User: The target is a DUF1311 domain-containing protein from Comamonadaceae: MKAILRITAWACFALASTAAFAQEYKLSPEYRKCSNAVVPGETEGGAFSVCNRAELKRQDVTLNEVYQQLKGQLSGKELDALVKGQKAWLKQREDWCQFEKTLGGFPEQNYSWCVLESTLRQIELLRLSIKRLV
The starting design is a 75-residue minibinder: MKIELSPEEKQELFRHLNRGYREAKRQGLRKIRFLSTVATEEGIVYVLHDLEEDDDGKLYFKAYLFADEEEAESQ

Computed backbone of the complex, before any changes:
Amino acid sequence: MKAILRITAWACFALASTAAFAQEYKLSPEYRKCSNAVVPGETEGGAFSVCNRAELKRQDVTLNEVYQQLKGQLSGKELDALVKGQKAWLKQREDWCQFEKTLGGFPEQNYSWCVLESTLRQIELLRLSIKRLV
Amino acid sequence: MKIELSPEEKQELFRHLNRGYREAKRQGLRKIRFLSTVATEEGIVYVLHDLEEDDDGKLYFKAYLFADEEEAESQ
């Protein structure tokens, strides 16, 4: 017979991490609708991964558009550096998110959110770079 | 009075669930209940998590949301 540990002590001890506001991202209305339809309470972690993957397809289009815009403003050494940096980021995204996939009981959720979040951050980084060139 | 989390805030809950799962596996437990917090623009939300692994290794979780720490702790 296995012991059931009920951790009902509130998180003022080891569970109290520094609480910070969740990072706000430019997620699509379609993603917000998908996420809101996932029933809280008794939920398999895989339900969110469907939303994450669909949003990644949308955000990959945006990523490519912003990337092409930045490339169009550069030439020579600056363009070569951008291309090299974006290739490195793409590999880092995949390798890091495969690591994140291993960290919990919800591997597809862990992976799909990791890739989506990284892509959202990269889009904003590219937009900031475009602004700095004006 | 209904507490709702944004999609971003819901994703933060998975970080808490992953930590709880690793703790349960470290202790050899298939069922745990623990408390975490999410900061929102409307204040701190207290989240009571139930996490259970069945005999086939399938994971189930539930999250109960409270605006009041005392209410969450009374569960």
Where do they meet?

Model: The binder's first helix lies against target Y31, R32, F48, Q109 and W113, and its third strand meets the target loops around T43 and F106. Nothing here has been made or tested; all structures and binding effects are predictions.

User: Do binder substitutions T40→S and L59→R leave binding intact?

Model: Yes, predicted binding is essentially untouched. Arginine keeps leucine's contact with target F106 and adds hydrogen bonds to the backbone of target G45 and G105, while S40 drops a faint contact with target F21. With no net benefit, the starting design remains the parent sequence.

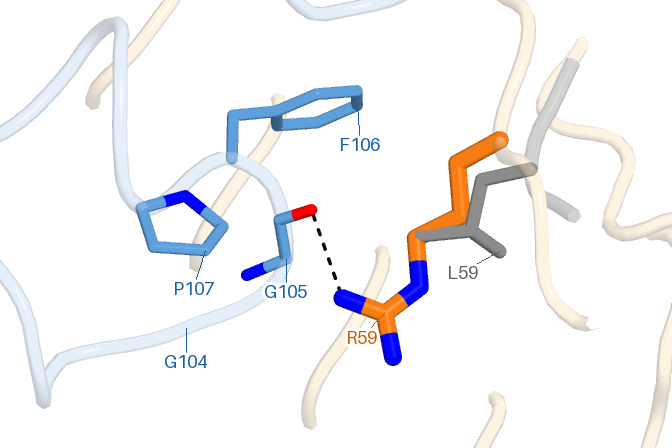
L59→R beside target G105 and F106, with the old side chain gray, the new one orange and target residues blue. Only one of the repeated predictions is pictured each time, with dashes for its possible hydrogen bonds; the text counts only contacts that most of the models share.

User: Can I order Q11→Y with R30→D without worrying about losing binding?

Model: No, predicted binding drops sharply, and no reliable complex emerges. Binder Q11 hydrogen-bonds to target Y31 and Q109 beside W113, where a bulky ring may not fit. Binder R30 has no lasting contact, though its charge reversal could contribute.

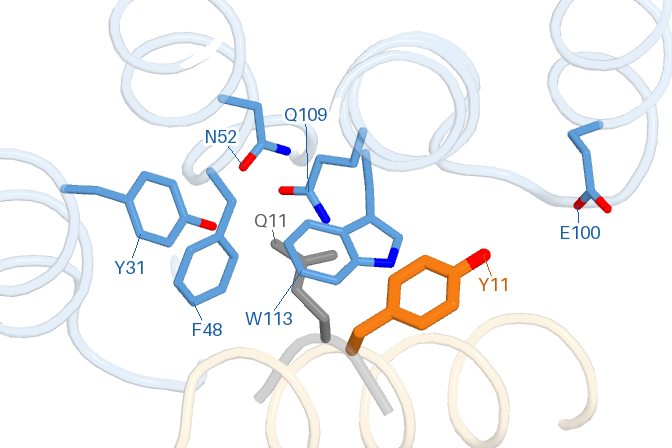
Q11→Y among target Y31, Q109 and W113.

User: Would L29→G and I32→M compromise the binder's hold?

Model: Unlikely; the modelled hold stays about the same. Binder position 29 has no stable contact either way, and methionine merely gives up isoleucine's brush with target L5. Neither is kept.

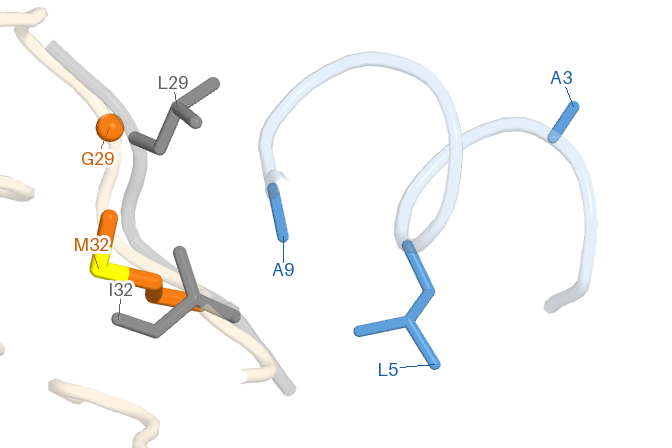
L29→G and I32→M near target A3, L5 and A9.

User: Tighter or looser after P7→A and H16→E?

Model: Tighter, by prediction, and this candidate becomes the parent sequence. Proline touches target Y31, R32 and S35, alanine only Y31, and binder position 16 has no lasting contact before or after. The binder also shifts on the target, but the contacts don't explain the gain.

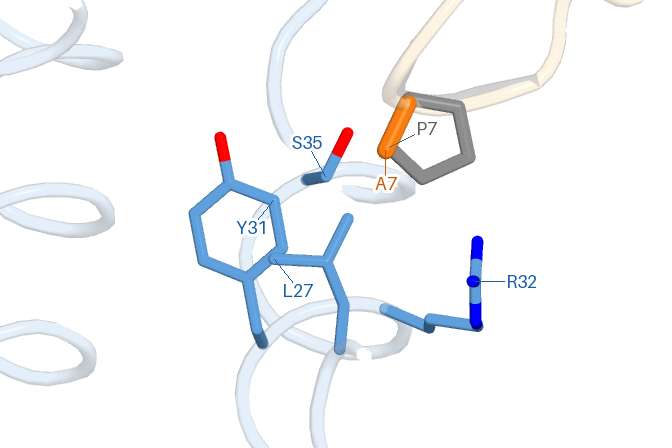
P7→A beside target Y31, R32 and S35.

User: Gain, loss or no change from E12→L and T37→S?

Model: A predicted gain, and both are carried forward. Leucine reaches target A22, a small nonpolar partner that glutamate leaves unused, while serine eases off target A19. The binder shifts again, its R19 meeting target L15 and A16 and its E23 meeting target F13. Engaging this N-terminal stretch may be what helps, though neither substitution can take sole credit.

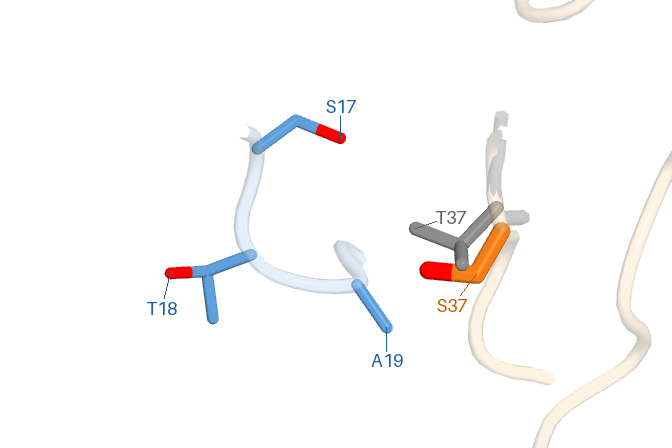
T37→S near target S17, T18 and A19.

User: True or false: A7→P with E9→D would cost some binding.

Model: True, and the predicted loss is large. Proline regains target R32 and S35, but aspartate loses a faint contact with target A22, and binder R19 loses its hydrogen bond to target A16. Both new residues are generally poorer helix formers, which might unsettle this helix.

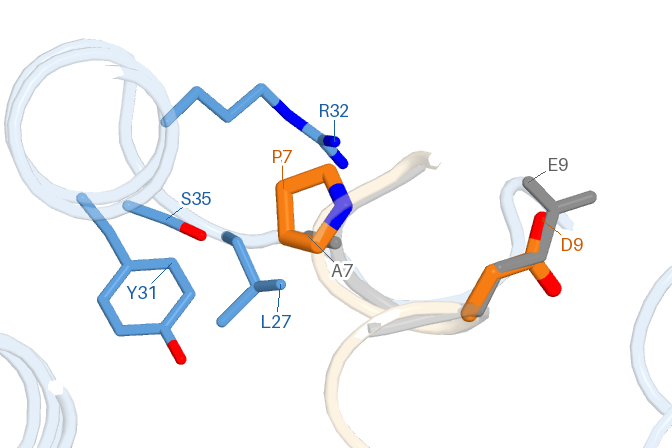
A7→P and E9→D near target Y31, R32 and S35, with the old binder overlaid on the new pose.

User: Does binding survive E8→Q and E23→F intact?

Model: No, it is predicted to weaken. Glutamine keeps the hydrogen bond to the backbone of target Y25 but, being neutral, loses the salt bridge to target R32. Phenylalanine, although hydrophobic, loses glutamate's contacts with target F13 and L15. Either could be responsible.

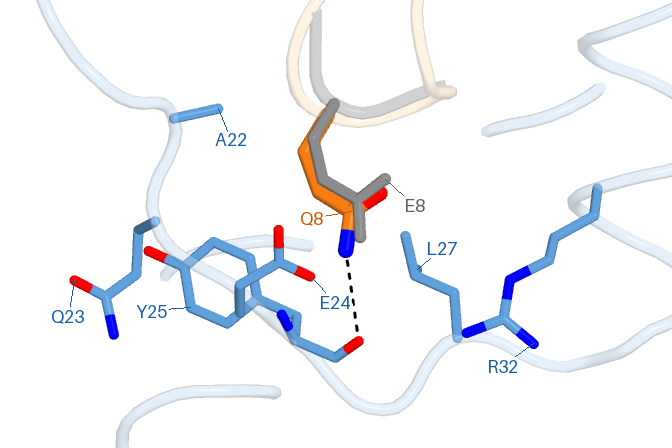
E8→Q beside target Y25, L27 and R32.

User: Is R15→Q with A39→K safe to order?

Model: Yes, predicted binding holds steady, though the parent sequence stays. Binder R15 only grazes target E117, so glutamine sacrifices little. Lysine preserves alanine's contacts with target A19, A20 and F21, including the backbone hydrogen bond to A20.

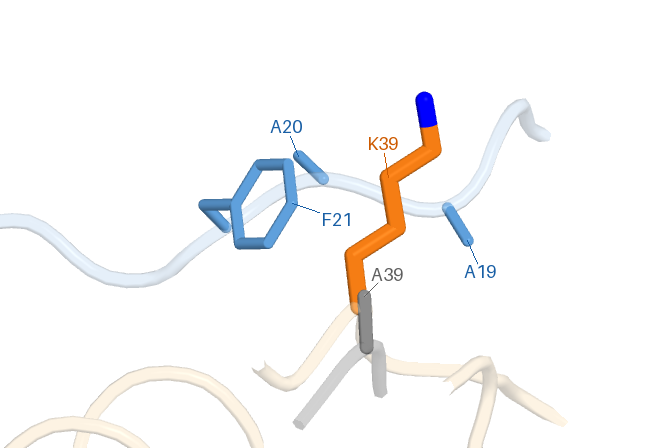
A39→K along target A19, A20 and F21.

User: Would E9→Q and F61→S compromise the hold?

Model: Unlikely; the computed hold is much the same. Glutamine skims target A22 as glutamate does. Serine gives up the ring's contacts with target E44 and F106 but hydrogen-bonds to the backbone of target G41, perhaps compensating. Neither is adopted.

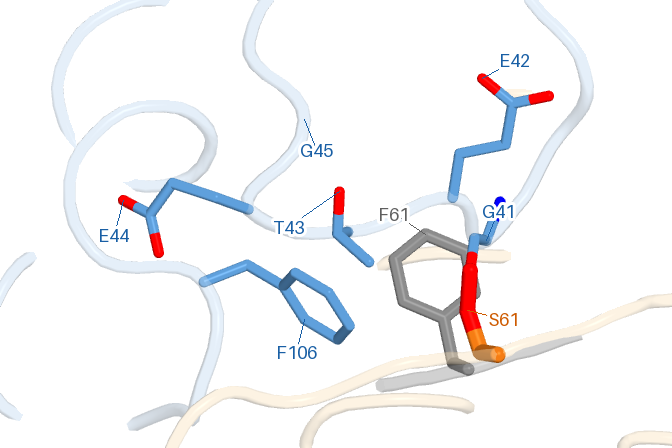
F61→S near target G41, E44 and F106.

User: Tighter or looser with K10→N and A39→V?

Model: Much looser, as modelled. Lysine reaches the backbone of target S35 and V38, whereas the shorter asparagine keeps only target F48. Valine retains target F21 but loses A19 and the backbone bond to A20. Since lysine is tolerated at binder position 39, any trouble there may come from branching near the backbone rather than size.

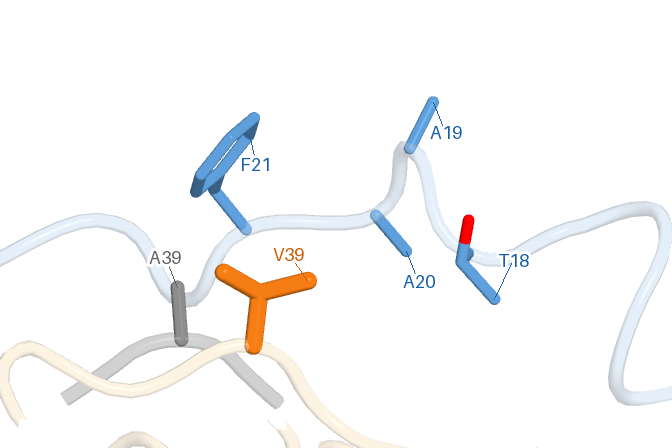
A39→V beside target A19, A20 and F21.

User: Gain, loss or no change from Q11→Y with R19→V?

Model: A large predicted loss, with no dependable binding pose. The pair removes the amide that bonds to target Y31 and Q109 and the arginine that reaches target L15 and A16. Tyrosine at binder position 11 now accompanies a collapse with different partners, which casts suspicion on it.

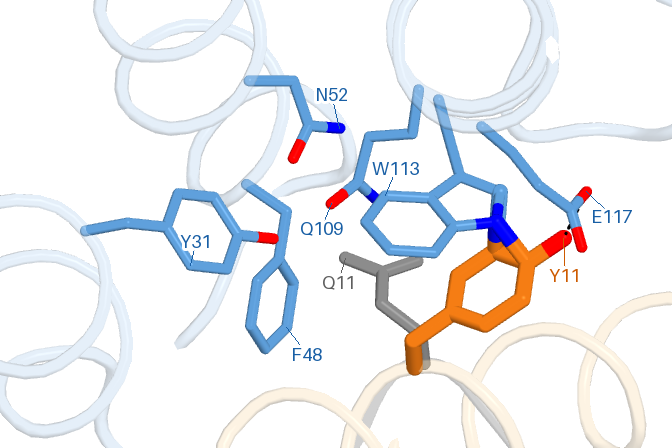
Q11→Y among target Y31, N52, Q109 and W113.

User: True or false: E8→H with I32→L would cost binding.

Model: True, heavily by prediction, and the binder cannot be placed with confidence. Histidine lacks the negative charge that pairs with target R32. Binder I32 rests against target F13, and leucine is the milder change, so position 8 is the likelier cause.

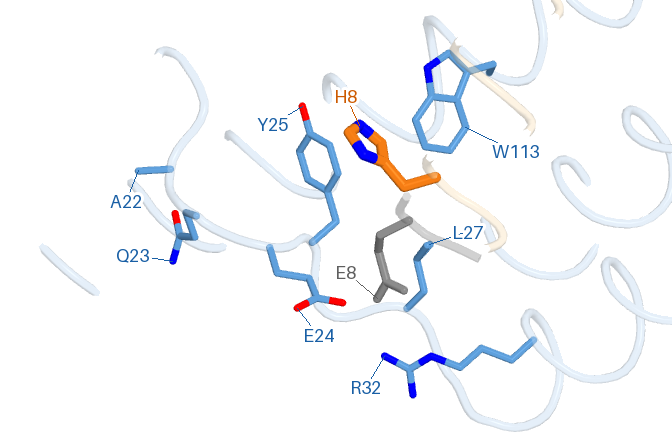
E8→H near target Y25, L27 and R32.

User: Do E9→N and T40→A leave binding intact?

Model: No, they are predicted to impair it. Asparagine still brushes target A22, and alanine loses a marginal contact with target F21. Nearby contacts reshuffle, with binder A39 leaving target A19 and A20. Results at binder position 9 would fit a preference for helix-friendly glutamate or glutamine, but no candidate isolates this.

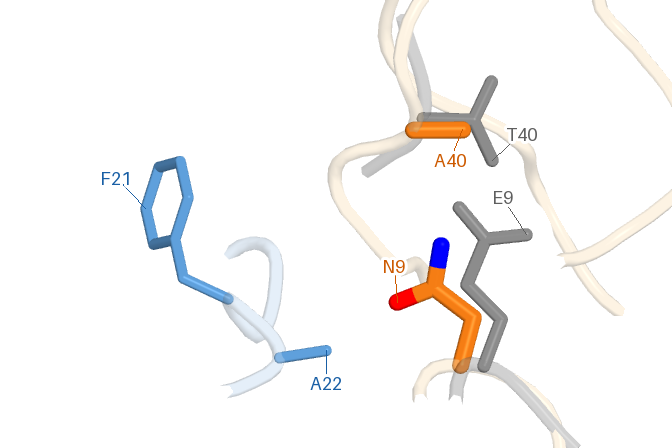
E9→N and T40→A near target F21 and A22.

User: Can I order E8→F with K10→A without risking binding?

Model: No, expect a steep drop, with no credible complex predicted. These side chains can make neither the salt bridge to target R32 nor lysine's hydrogen bonds to target S35 and V38, so the helix probably loses its polar anchors.

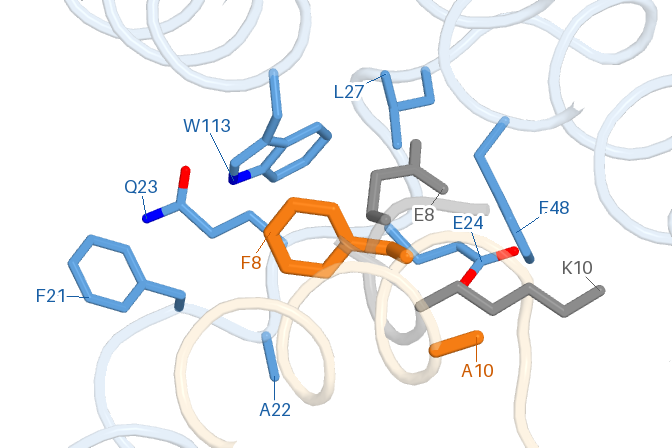
E8→F and K10→A near target E24, L27 and F48.

User: Would I32→V and S37→G compromise the hold?

Model: Unlikely; the predicted hold hardly changes. Valine preserves the hydrophobic contact with target F13, and glycine, like serine, only skims the area around target A19. The parent sequence stands.

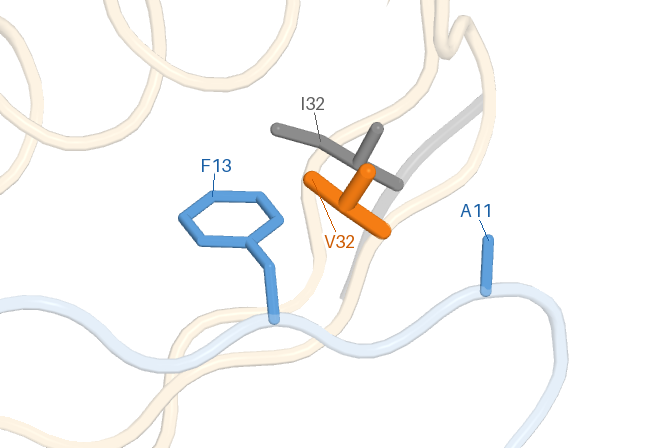
I32→V beside target A11 and F13.

User: Tighter or looser after L59→V and A63→S?

Model: Tighter, in the prediction, making this the new parent sequence. Valine keeps leucine's contacts with target G105 and F106. Binder position 63 goes from grazing target P40 and G41 to a backbone hydrogen bond with G41. The third strand may sit better against that loop, though the substitutions' effects cannot be separated.

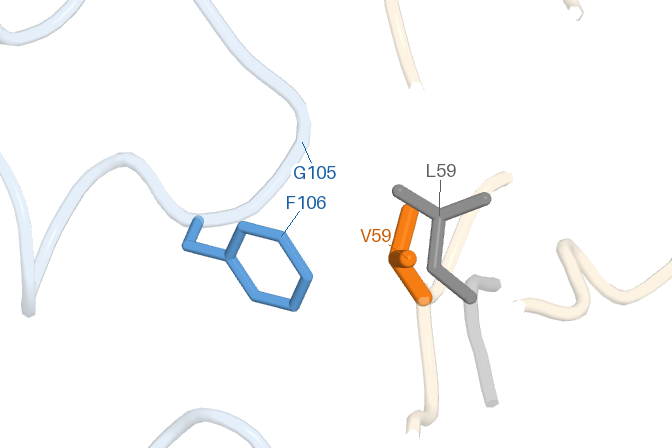
L59→V against target G105 and F106.

User: Gain, loss or no change from E16→R and F34→Y?

Model: A predicted loss. Tyrosine keeps target F13 but loses L15, perhaps because its hydroxyl suits that greasy patch poorly. Binder position 16 stays peripheral. Binder R15 gains a salt bridge to target E117, while binder K31 loses its backbone bond to target A11.

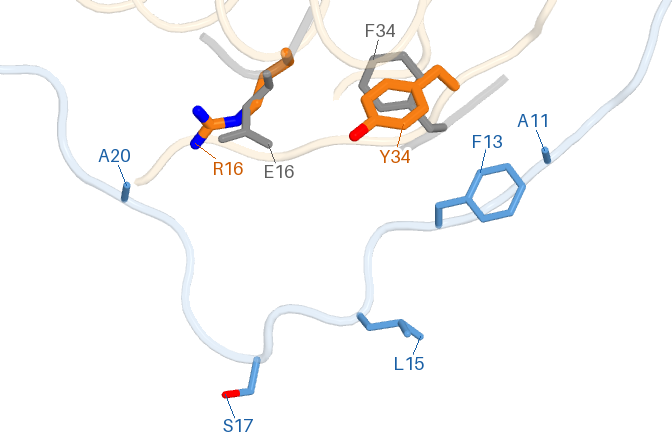
F34→Y and E16→R near target F13, L15, S17 and A20.

User: True or false: E8→I with E41→L would cost binding.

Model: True, the computed loss is large. Isoleucine finds nonpolar contacts, including target W113, but forfeits the salt bridge to target R32 and the hydrogen bond to target Y25. Leucine removes a likely repulsion from target E24, yet cannot rescue the candidate. Binder K31 and R33 also lose their backbone bonds to target A11.

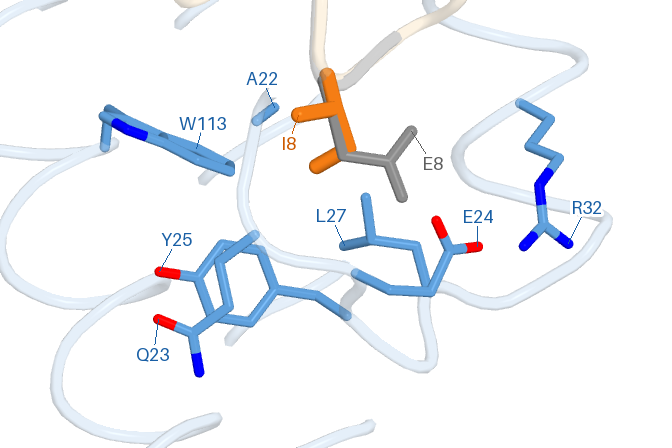
E8→I among target Y25, L27, R32 and W113.

User: Do E16→L and E23→W leave binding intact?

Model: No, predicted binding suffers. Leucine loses a faint contact with target S17. Tryptophan, like phenylalanine earlier, fails to keep glutamate's contacts with target F13 and L15, suggesting that rings fit poorly at binder position 23.

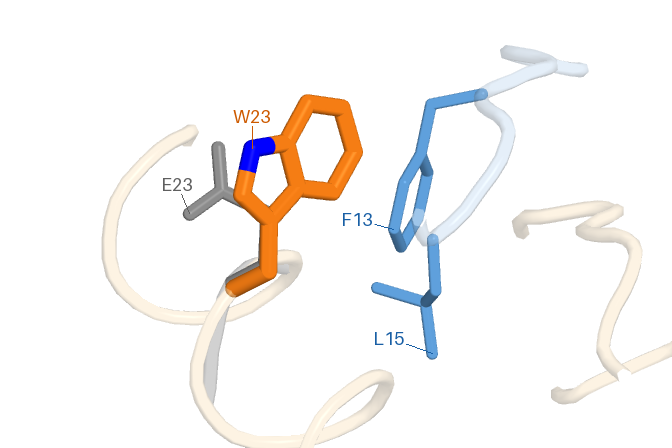
E23→W near target F13 and L15.

User: Which design comes out best?

Model: The one combining P7→A, E12→L, H16→E, T37→S, L59→V and A63→S: MKIELSAEEKQLLFRELNRGYREAKRQGLRKIRFLSSVATEEGIVYVLHDLEEDDDGKVYFKSYLFADEEEAESQ
It is predicted to bind far better than the starting design, with a confidently modelled interface.

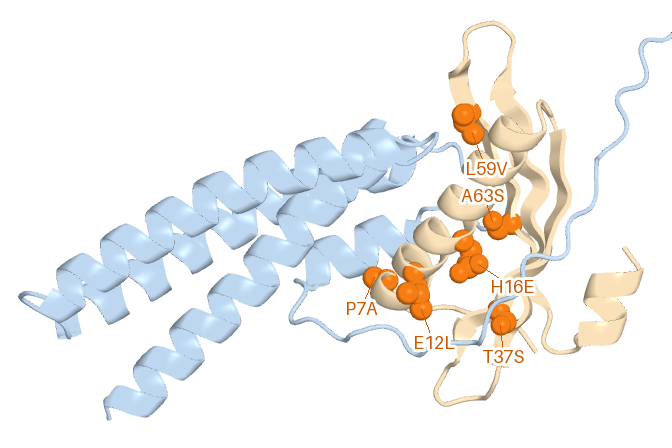
The final complex, with the target pale blue, the binder pale orange and the side chains that differ from the start as orange spheres.

User: What does this target want from a binder?

Model: The predictions favor polar anchors on the binder's first helix: an acidic E8 for target R32, a long K10 reaching the backbone of target S35, and the Q11 amide for target Y31, N52 and Q109. Every candidate altering these fares worse, though always alongside another substitution. Binder F14 and L17, never varied, cover target F106, with V59 and F61 beside them.

The predictions also favor backbone pairing, from binder K31 and R33 to target A11, binder A39 to target A20, and binder S63 to target G41. Nonpolar contact completes the fit, with binder I32 and F34 at target F13 and binder L12 at target A22.

They argue against losing the negative charge at binder position 8, placing rings at 11 or 23, and shortening K10. More tentatively, avoid proline at 7, aspartate or asparagine at 9, tyrosine at 34 and valine at 39.